# Exploring a minibinder's interface with LexA

The surface our binder covers on LexA, the bacterial repressor of the SOS response, is built largely from strands and loops. Nonpolar side chains lie across it, with lysines and acidic residues around them. Against it sits a minibinder of 66 residues, folded into two helices.

Here is the target: MEPMKPLTDKQKDILIFIEEFINDYGYPPTIRDIQNNCEISSTSVVKYNLDRLQEKGLMTRESEVSRGINLKSEPKNPLIKVPVIGTITAGEPFPLFDDNRWEYDDMDMLGLPDNFSYLEEKLYALKVSGTSMIDALIGDGDTVIMEKTKSVNNGDMVAANVISENETTLKRIYKEKENIRLQPENPLMKALIYPSKNISILGRVVAVWRNLNK

And here is the starting binder: SDFDTRGFTRDQKKWFDVLLFIAETRAEGAESPEDLSPSARRAIRRALRFYEKMKAKAEAEAAASQ

In silico complex, binder last:
Amino acid sequence: MEPMKPLTDKQKDILIFIEEFINDYGYPPTIRDIQNNCEISSTSVVKYNLDRLQEKGLMTRESEVSRGINLKSEPKNPLIKVPVIGTITAGEPFPLFDDNRWEYDDMDMLGLPDNFSYLEEKLYALKVSGTSMIDALIGDGDTVIMEKTKSVNNGDMVAANVISENETTLKRIYKEKENIRLQPENPLMKALIYPSKNISILGRVVAVWRNLNK
Amino acid sequence: SDFDTRGFTRDQKKWFDVLLFIAETRAEGAESPEDLSPSARRAIRRALRFYEKMKAKAEAEAAASQ
């Protein structure tokens, strides 16, 4: 059996664009999107090259669907992408926003294993700066994975804003009559008790990611 | 929501959704704009700045594609 012919430069450009488009938008490009961005003279030339790519097994197409292109992926679990939107530091309003970050083109994203996919649209991440979260066993340089929710159960670890103090804390939450008890992860440490109206739930902690290979 | 995010990438939509969530949460309990804490005002401004920048990018990319 003869080996398949190498991809032409045009075919490589088309594949790169399709992959980038899907990664950026979450759906495939149309034939016109490909024509315009790959600077191809006609949609007939685009279709011809897509047929060649499909014959080579590098993609499939659903006929008569404008966004019917599907790339053949490598056999690996896909990563989901989660926004890394800021930092958390003791004694500061959460989250800390660096106004200068918006002047950069890149938005920080964290890749997570597919087993988080059931929460993908609800997740965000925060970097920890300093040692202020040590009573939650969360240290400098850790990344905390958060779920956007205000519906929490007793014993959940949450990011809570103490409104009267304009301060954020990571603690296990317990609802007790008209109060909320915020418990450090070390149960021997003193809990903090506030009226429920003084606490705003900023999210539920679902994971801590610590890279031990600096 | 009142924001038009057509043309945002999936990542841009995710970022904006989180920024809105934080801004809304920080604004809880305020009965008027004058009651917003400094941190709530900052969170709202950041969400709006992000929206405006990403909207401008999306419009520029749409114009280049046409």

The binder's first helix lies along target Pro83, Ile85, Tyr124 and Leu202, while the second faces the target loop carrying Phe97 and Trp102. Every structure and outcome here is computed, by predicting the complex and assessing its interface, and none is measured. Each mutant is made from, and compared with, the best binder so far, which we call the template.

## Phe8Leu

We begin with Phe8Leu, in the loop before the first helix, and it ranks about level with the template. The phenylalanine only grazes target Tyr25, and leucine finds no lasting partner, so there is probably little to lose. The template stays.

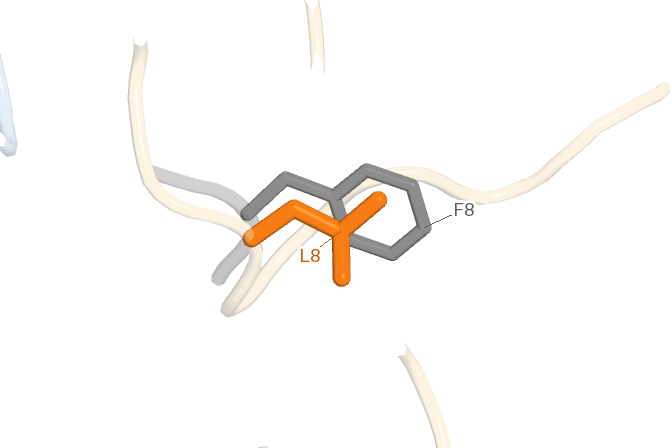
Phe8Leu, with the old side chain gray and the new one orange; target residues, blue in other close-ups, are too distant to appear. Each close-up shows one of several predicted models, with close polar atoms joined by dashes; the discussion ignores those that don't recur across predictions.

## Thr9Leu and Lys14Arg

This mutant pairs Thr9Leu in that loop with Lys14Arg in the first helix, and it ranks worse. Leucine gives up threonine's contacts with target Asp24 and Tyr25. Arginine preserves lysine's interactions, including the salt bridge to target Glu120, and adds a hydrogen bond to that residue's backbone. The loop mutation is the likelier cost, though we cannot separate them. We keep neither.

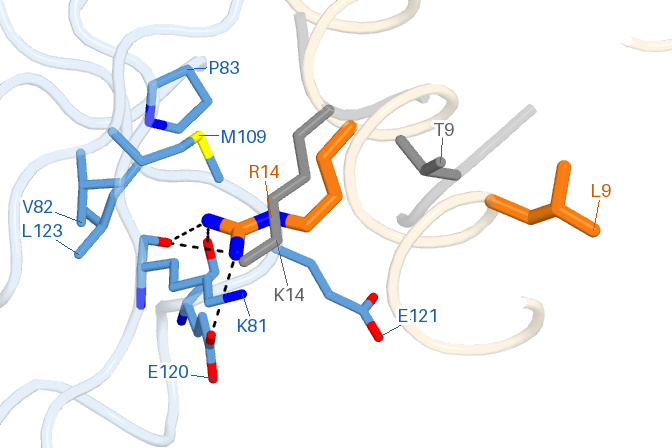
Thr9Leu and Lys14Arg, with target residues including Lys81, Pro83 and Glu120.

## Leu19Tyr

Leu19Tyr, in the first helix, is expected to reduce affinity. Leucine rests against target Phe97, whereas tyrosine meets target Ile85 instead. A rigid ring with a polar tip may fit this nonpolar spot less comfortably, and leucine stays.

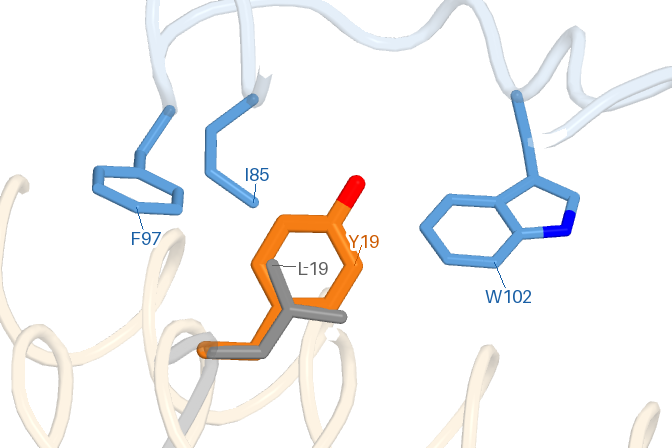
Leu19Tyr beside target Ile85, Phe97 and Trp102.

## Val18Lys and Ser39Trp

With Val18Lys in the first helix and Ser39Trp in the second, the design ranks far worse. In the template, valine nestles against target Ile85, Tyr124 and Lys148, and serine hydrogen bonds to target Asn166. The mutant cannot be placed reliably, so its contacts are unknown. Burying a charge at the valine's site is a plausible cause, but the bulky tryptophan may contribute. Both are dropped.

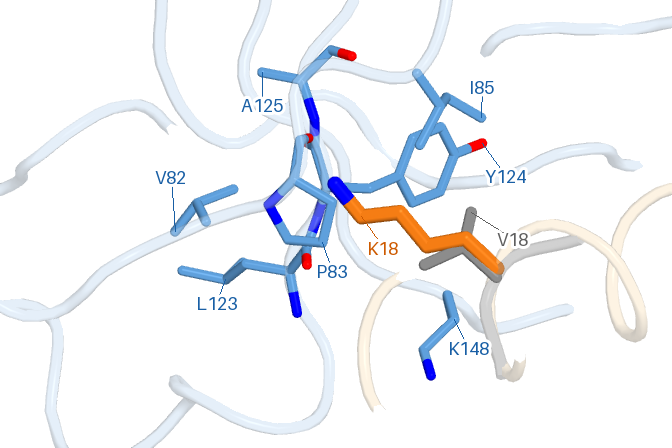
Val18Lys laid onto the template's pose, near target Pro83, Ile85, Tyr124 and Lys148.

## Asp11Ile and Val18Gln

Next come Asp11Ile and Val18Gln, both in the first helix, which together are expected to reduce affinity sharply. Again no dependable arrangement emerges. Isoleucine cannot reproduce aspartate's salt bridge to target Lys81, and glutamine brings a longer, polar side chain to the valine's mostly nonpolar surroundings. Either could matter, and the template stands.

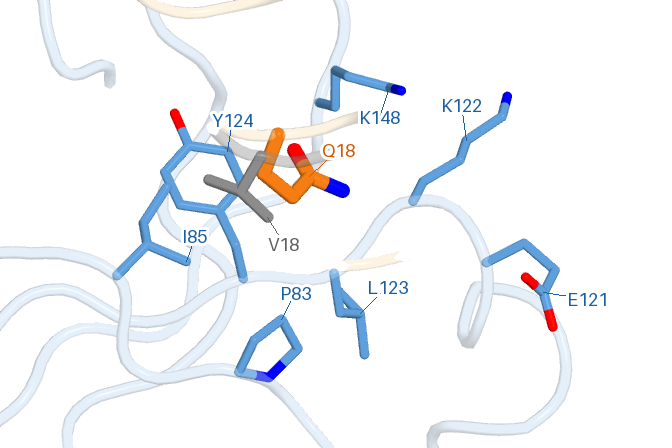
Val18Gln with target residues including Pro83, Ile85, Tyr124 and Lys148.

## Arg46Gln

In the second helix, Arg46Gln leaves the ranking essentially unchanged. Arginine lies against target Phe97 and Trp102; glutamine keeps the first, leaves the second and hydrogen bonds to target Asp99. Meanwhile binder Arg49 loses its salt bridge to that aspartate. Gains and losses may cancel, and we retain arginine.

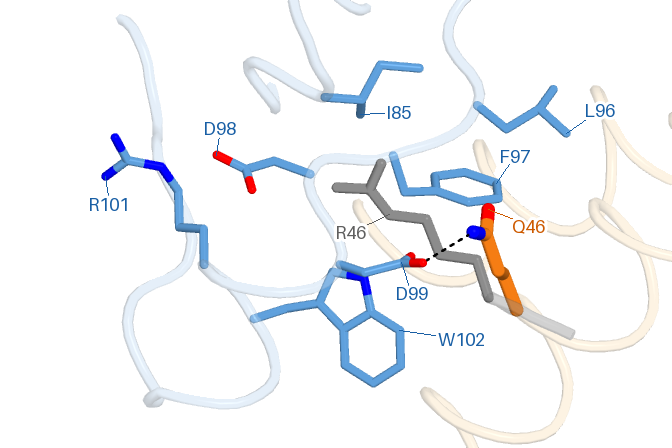
Arg46Gln near target Phe97, Asp99 and Trp102.

## Ser65Tyr

Ser65Tyr, at the far end of the second helix, ranks about the same as the template. Serine merely brushes target Asn36 and Asn37, and tyrosine makes fuller contact with them. Extra contact this peripheral seems to count for little, and the mutation is not kept.

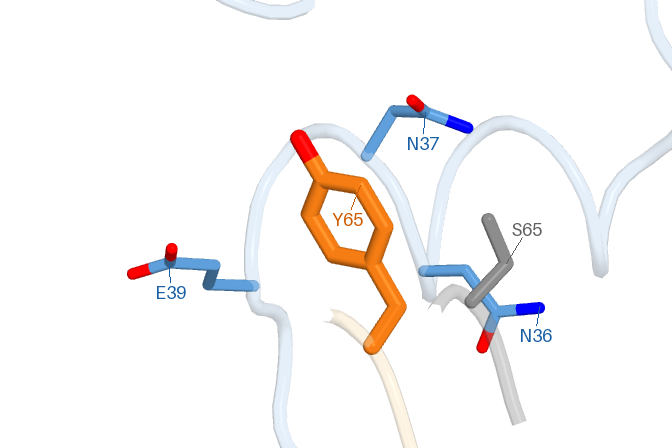
Ser65Tyr with target Asn36, Asn37 and Glu39.

## Trp15Phe and Val18Glu

Back in the first helix, Trp15Phe with Val18Glu ranks far worse. The template's tryptophan spreads over target Pro83, Val84, Ile85, Trp102 and Met107, and hydrogen bonds to the backbone of target Asp108. For the mutant we have no trustworthy placement. Shrinking that ring could hurt, as could stripping water from a glutamate at the valine's site. Neither goes forward.

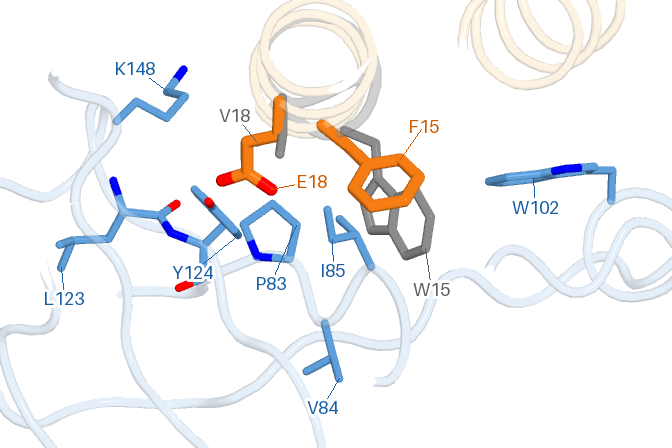
Trp15Phe and Val18Glu laid onto the template's pose, near target Pro83, Ile85, Trp102 and Tyr124.

## Trp15Phe

Now take Trp15Phe alone: predicted affinity hardly moves. Phenylalanine loses the hydrogen bond and some reach but still covers target Pro83, Ile85 and Met107, which appears sufficient. That points to Val18Glu as the main problem in the previous mutant, and fits the large setbacks whenever position 18 turns polar. The template keeps its tryptophan.

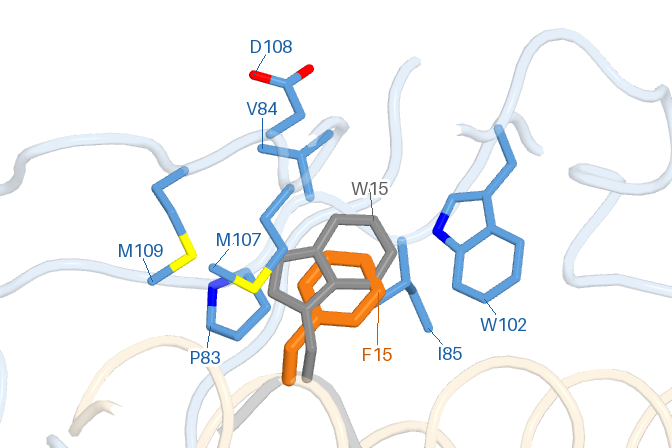
Trp15Phe among target Pro83, Ile85, Met107 and Asp108.

## Phe21Trp

Further along the first helix, Phe21Trp is expected to enhance affinity. Like phenylalanine, tryptophan lies against target Lys148, Lys150 and Leu202, but it also reaches target Thr149 and hydrogen bonds to the Leu202 backbone. Binder Ile22 gains contacts with target Phe97 and Leu202, although some contacts elsewhere lapse.

Why might this suit the site? A lysine has a hydrocarbon stem beneath its charge, and the broader indole ring probably covers those stems better, while offering a hydrogen bond donor. This mutant becomes the template.

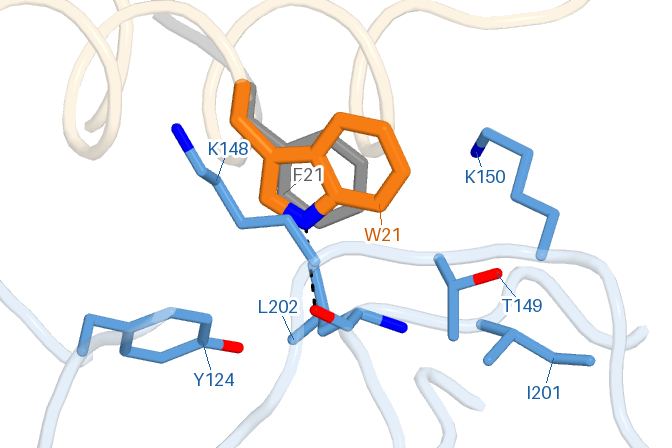
Phe21Trp beside target Lys148, Thr149, Lys150 and Leu202.

## Ala43Met and Arg49Trp

Ala43Met and Arg49Trp, both in the second helix, rank worse than the new template. Methionine extends alanine's contact with target Phe97 to target Pro95. Arginine, which in this template hydrogen bonds to target Tyr104, gives way to a tryptophan leaning on target Trp102. Binder Ile22 also parts from target Ile85 and Phe97, so the added bulk may unsettle the first helix. We keep neither mutation.

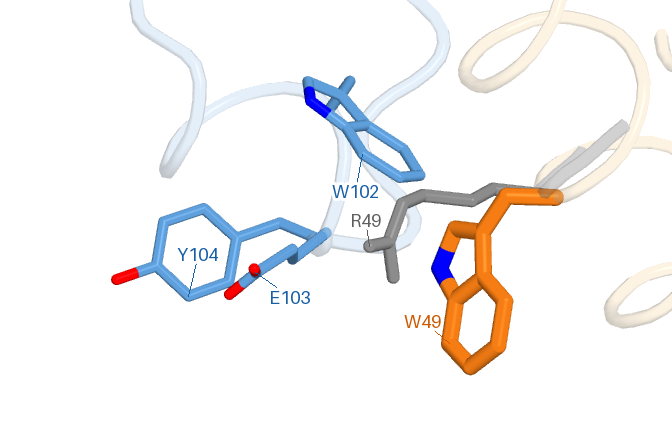
Arg49Trp with target Trp102, Glu103 and Tyr104.

## Trp15Arg

The first-helix mutation Trp15Arg is expected to reduce affinity. Arginine still touches target Pro83, Ile85 and Met107, and hydrogen bonds to the target backbone at Val84, Asp106 and Asp108. Those bonds presumably fail to repay the cost of putting a charge where either aromatic ring is comfortable. Tryptophan stays.

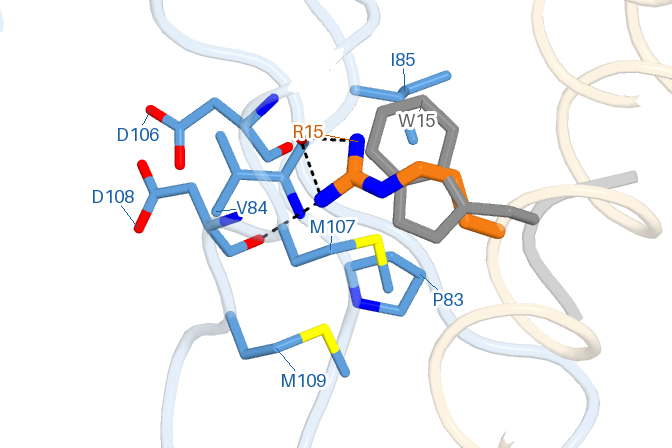
Trp15Arg near target Pro83, Val84, Ile85, Asp106, Met107 and Asp108.

## Arg10Val and Arg49Tyr

Combining Arg10Val in the first helix with Arg49Tyr in the second gives a design that ranks worse. Valine loses arginine's hydrogen bond to the backbone of target Asn23 and finds no stable replacement. Tyrosine remains against target Tyr104, but without the hydrogen bond. Either loss could explain the result, and both arginines remain in the template.

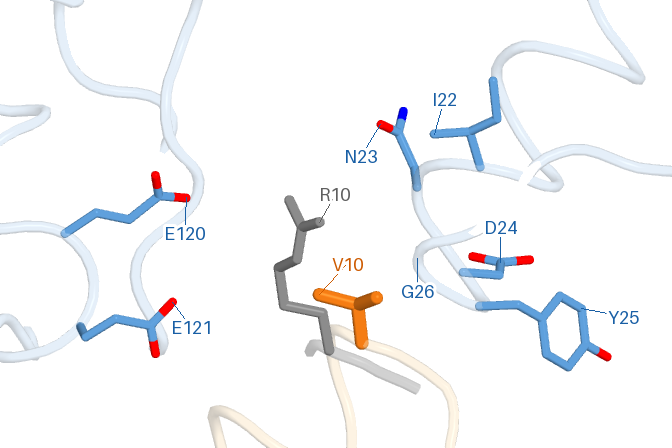
Arg10Val with target residues including Asn23, Asp24, Tyr25 and Glu120.

## Thr9Pro

Just before the first helix, Thr9Pro ranks worse. Proline keeps threonine's contact with target Asp24 and adds target Tyr25, so the local contacts do not explain this. Its rigid backbone might shift the helix, since binder Ile22 leaves target Phe97 and Leu202. We stay with threonine.

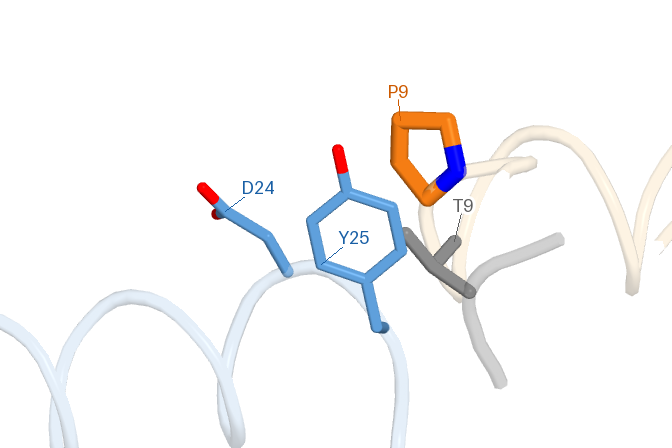
Thr9Pro beside target Asp24 and Tyr25.

## Arg10Trp

At the start of the first helix, we expect Arg10Trp to reduce affinity. Tryptophan settles against target Lys81 and Glu120, giving up the hydrogen bond to target Asn23. This polar, partly acidic edge may prefer a flexible, positive side chain to a large ring. The template is unchanged.

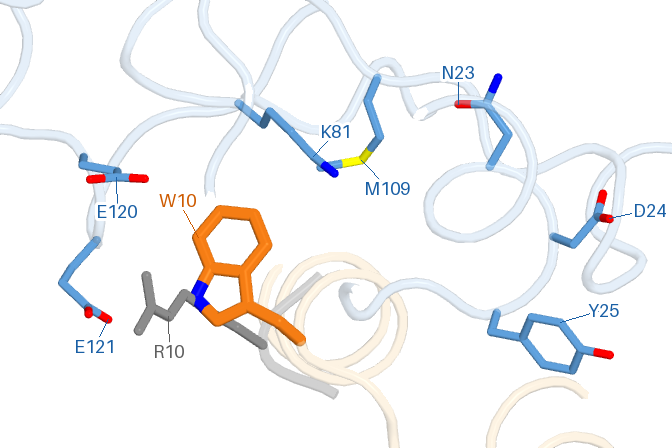
Arg10Trp near target Asn23, Asp24, Lys81 and Glu120.

## Asp11Trp and Arg49Phe

The mutant carrying Asp11Trp in the first helix and Arg49Phe in the second ranks worse. Tryptophan hydrogen bonds to target Asp24 and touches target Lys81 and Met109, but the salt bridge to Lys81 is gone. Phenylalanine exchanges arginine's hydrogen bond to target Tyr104 for contact with target Trp102. The rings apparently do not make up for the polar interactions, though we cannot apportion the cost. Both are set aside.

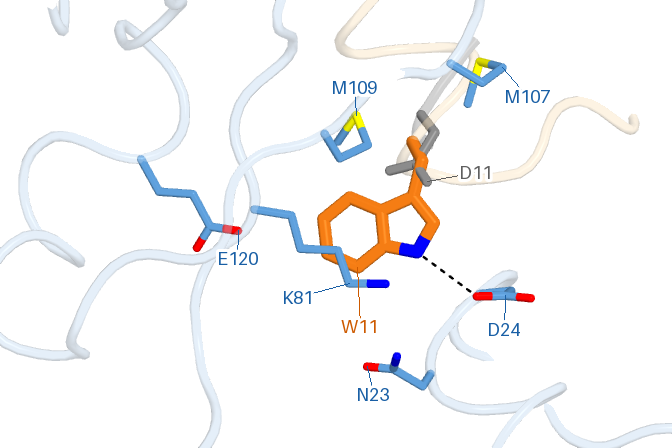
Asp11Trp with target residues including Asp24, Lys81 and Met109.

## Arg10Pro and Trp15Arg

Together in the first helix, Arg10Pro and Trp15Arg are expected to reduce affinity. Proline has no persistent target partner. The new arginine bonds to the target backbone at Val84 and Asp108 but loses tryptophan's contact with target Ile85. Trp15Arg is already unfavorable alone, so proline's share is unclear. Neither is retained.

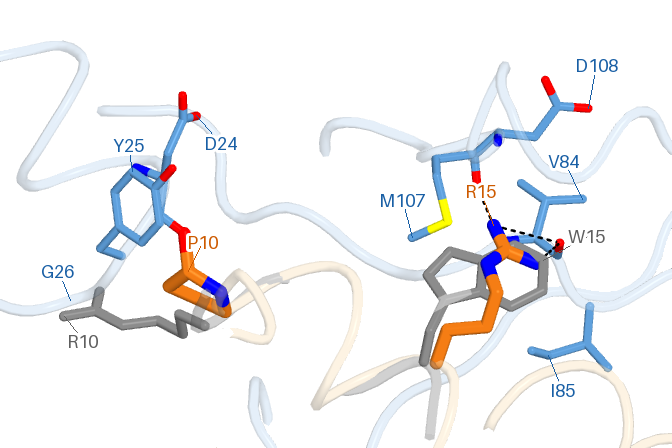
Arg10Pro and Trp15Arg near target Asp24, Tyr25, Val84, Met107 and Asp108.

## Arg10Lys and Arg26Met

With Arg10Lys and Arg26Met, at opposite ends of the first helix, the design ranks better. Lysine trades the hydrogen bond to target Asn23 for contact with target Tyr25, preserving the positive charge. At position 26, arginine touches target Leu96 and hydrogen bonds to target Thr168; methionine instead rests against target Asn161 and Leu202, plausibly extending the nonpolar interface. Neither mutation is tested alone, so the credit belongs to the pair, and both are kept.

Notice that binder Trp21 loses its hydrogen bond, and binder Ile22 its contacts with target Phe97 and Leu202. Those interactions therefore seem dispensable.

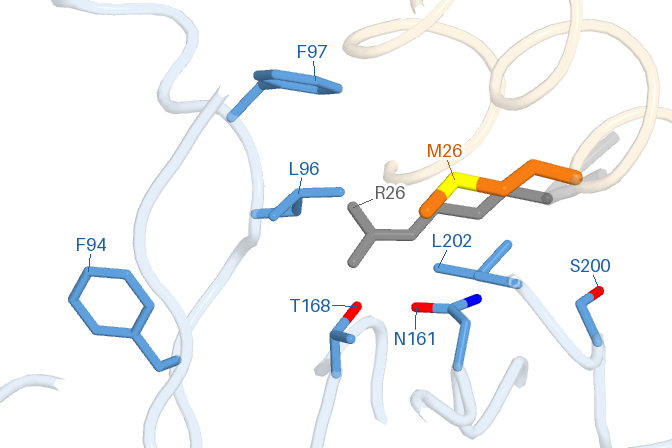
Arg26Met among target Leu96, Asn161, Thr168 and Leu202.

## The design with Arg10Lys, Phe21Trp and Arg26Met

Our best design overall carries these three mutations. It ranks far better than the starting binder, and its interface is predicted with confidence.

Here is its sequence: SDFDTRGFTKDQKKWFDVLLWIAETMAEGAESPEDLSPSARRAIRRALRFYEKMKAKAEAEAAASQ

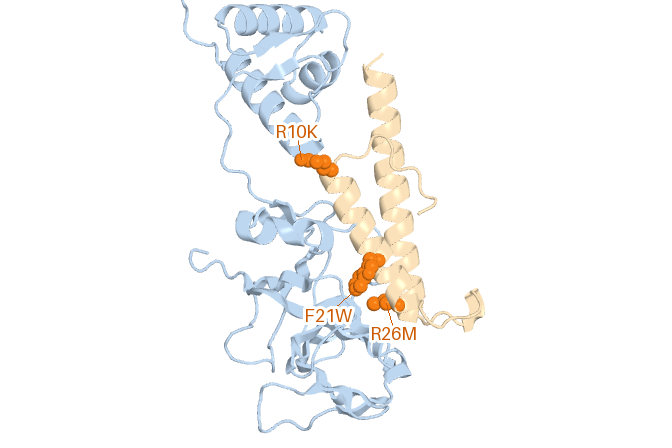
The whole complex, with the target pale blue, the binder pale orange, and Arg10Lys, Phe21Trp and Arg26Met as orange spheres.

## What LexA wants from a binder

The predictions favor a first helix with a largely nonpolar face. Binder position 15 suits an aromatic ring, tryptophan or phenylalanine, over target Pro83, Ile85 and Met107. Binder Val18 and Leu19 supply compact hydrophobic side chains beside it, and position 21 prefers tryptophan against the target's lysine stems and Leu202. Methionine at binder position 26 and lysine at 10 are favored as a pair.

Around that face, the modelled interface matches charges: binder Asp11 with target Lys81, binder Lys14 with target Glu120, and binder Glu28 with target Lys150. The second helix offers Arg45, Arg46 and Lys53 to the target's acidic loop, although glutamine is tolerated at 46.

The predictions disfavor proline at binder position 9, tryptophan at 10, arginine at 15 and tyrosine at 19. Aromatic residues at 49 also fare poorly, though always alongside another mutation. The same caveat applies to the strongest warning, which is to keep polar and charged side chains out of binder position 18.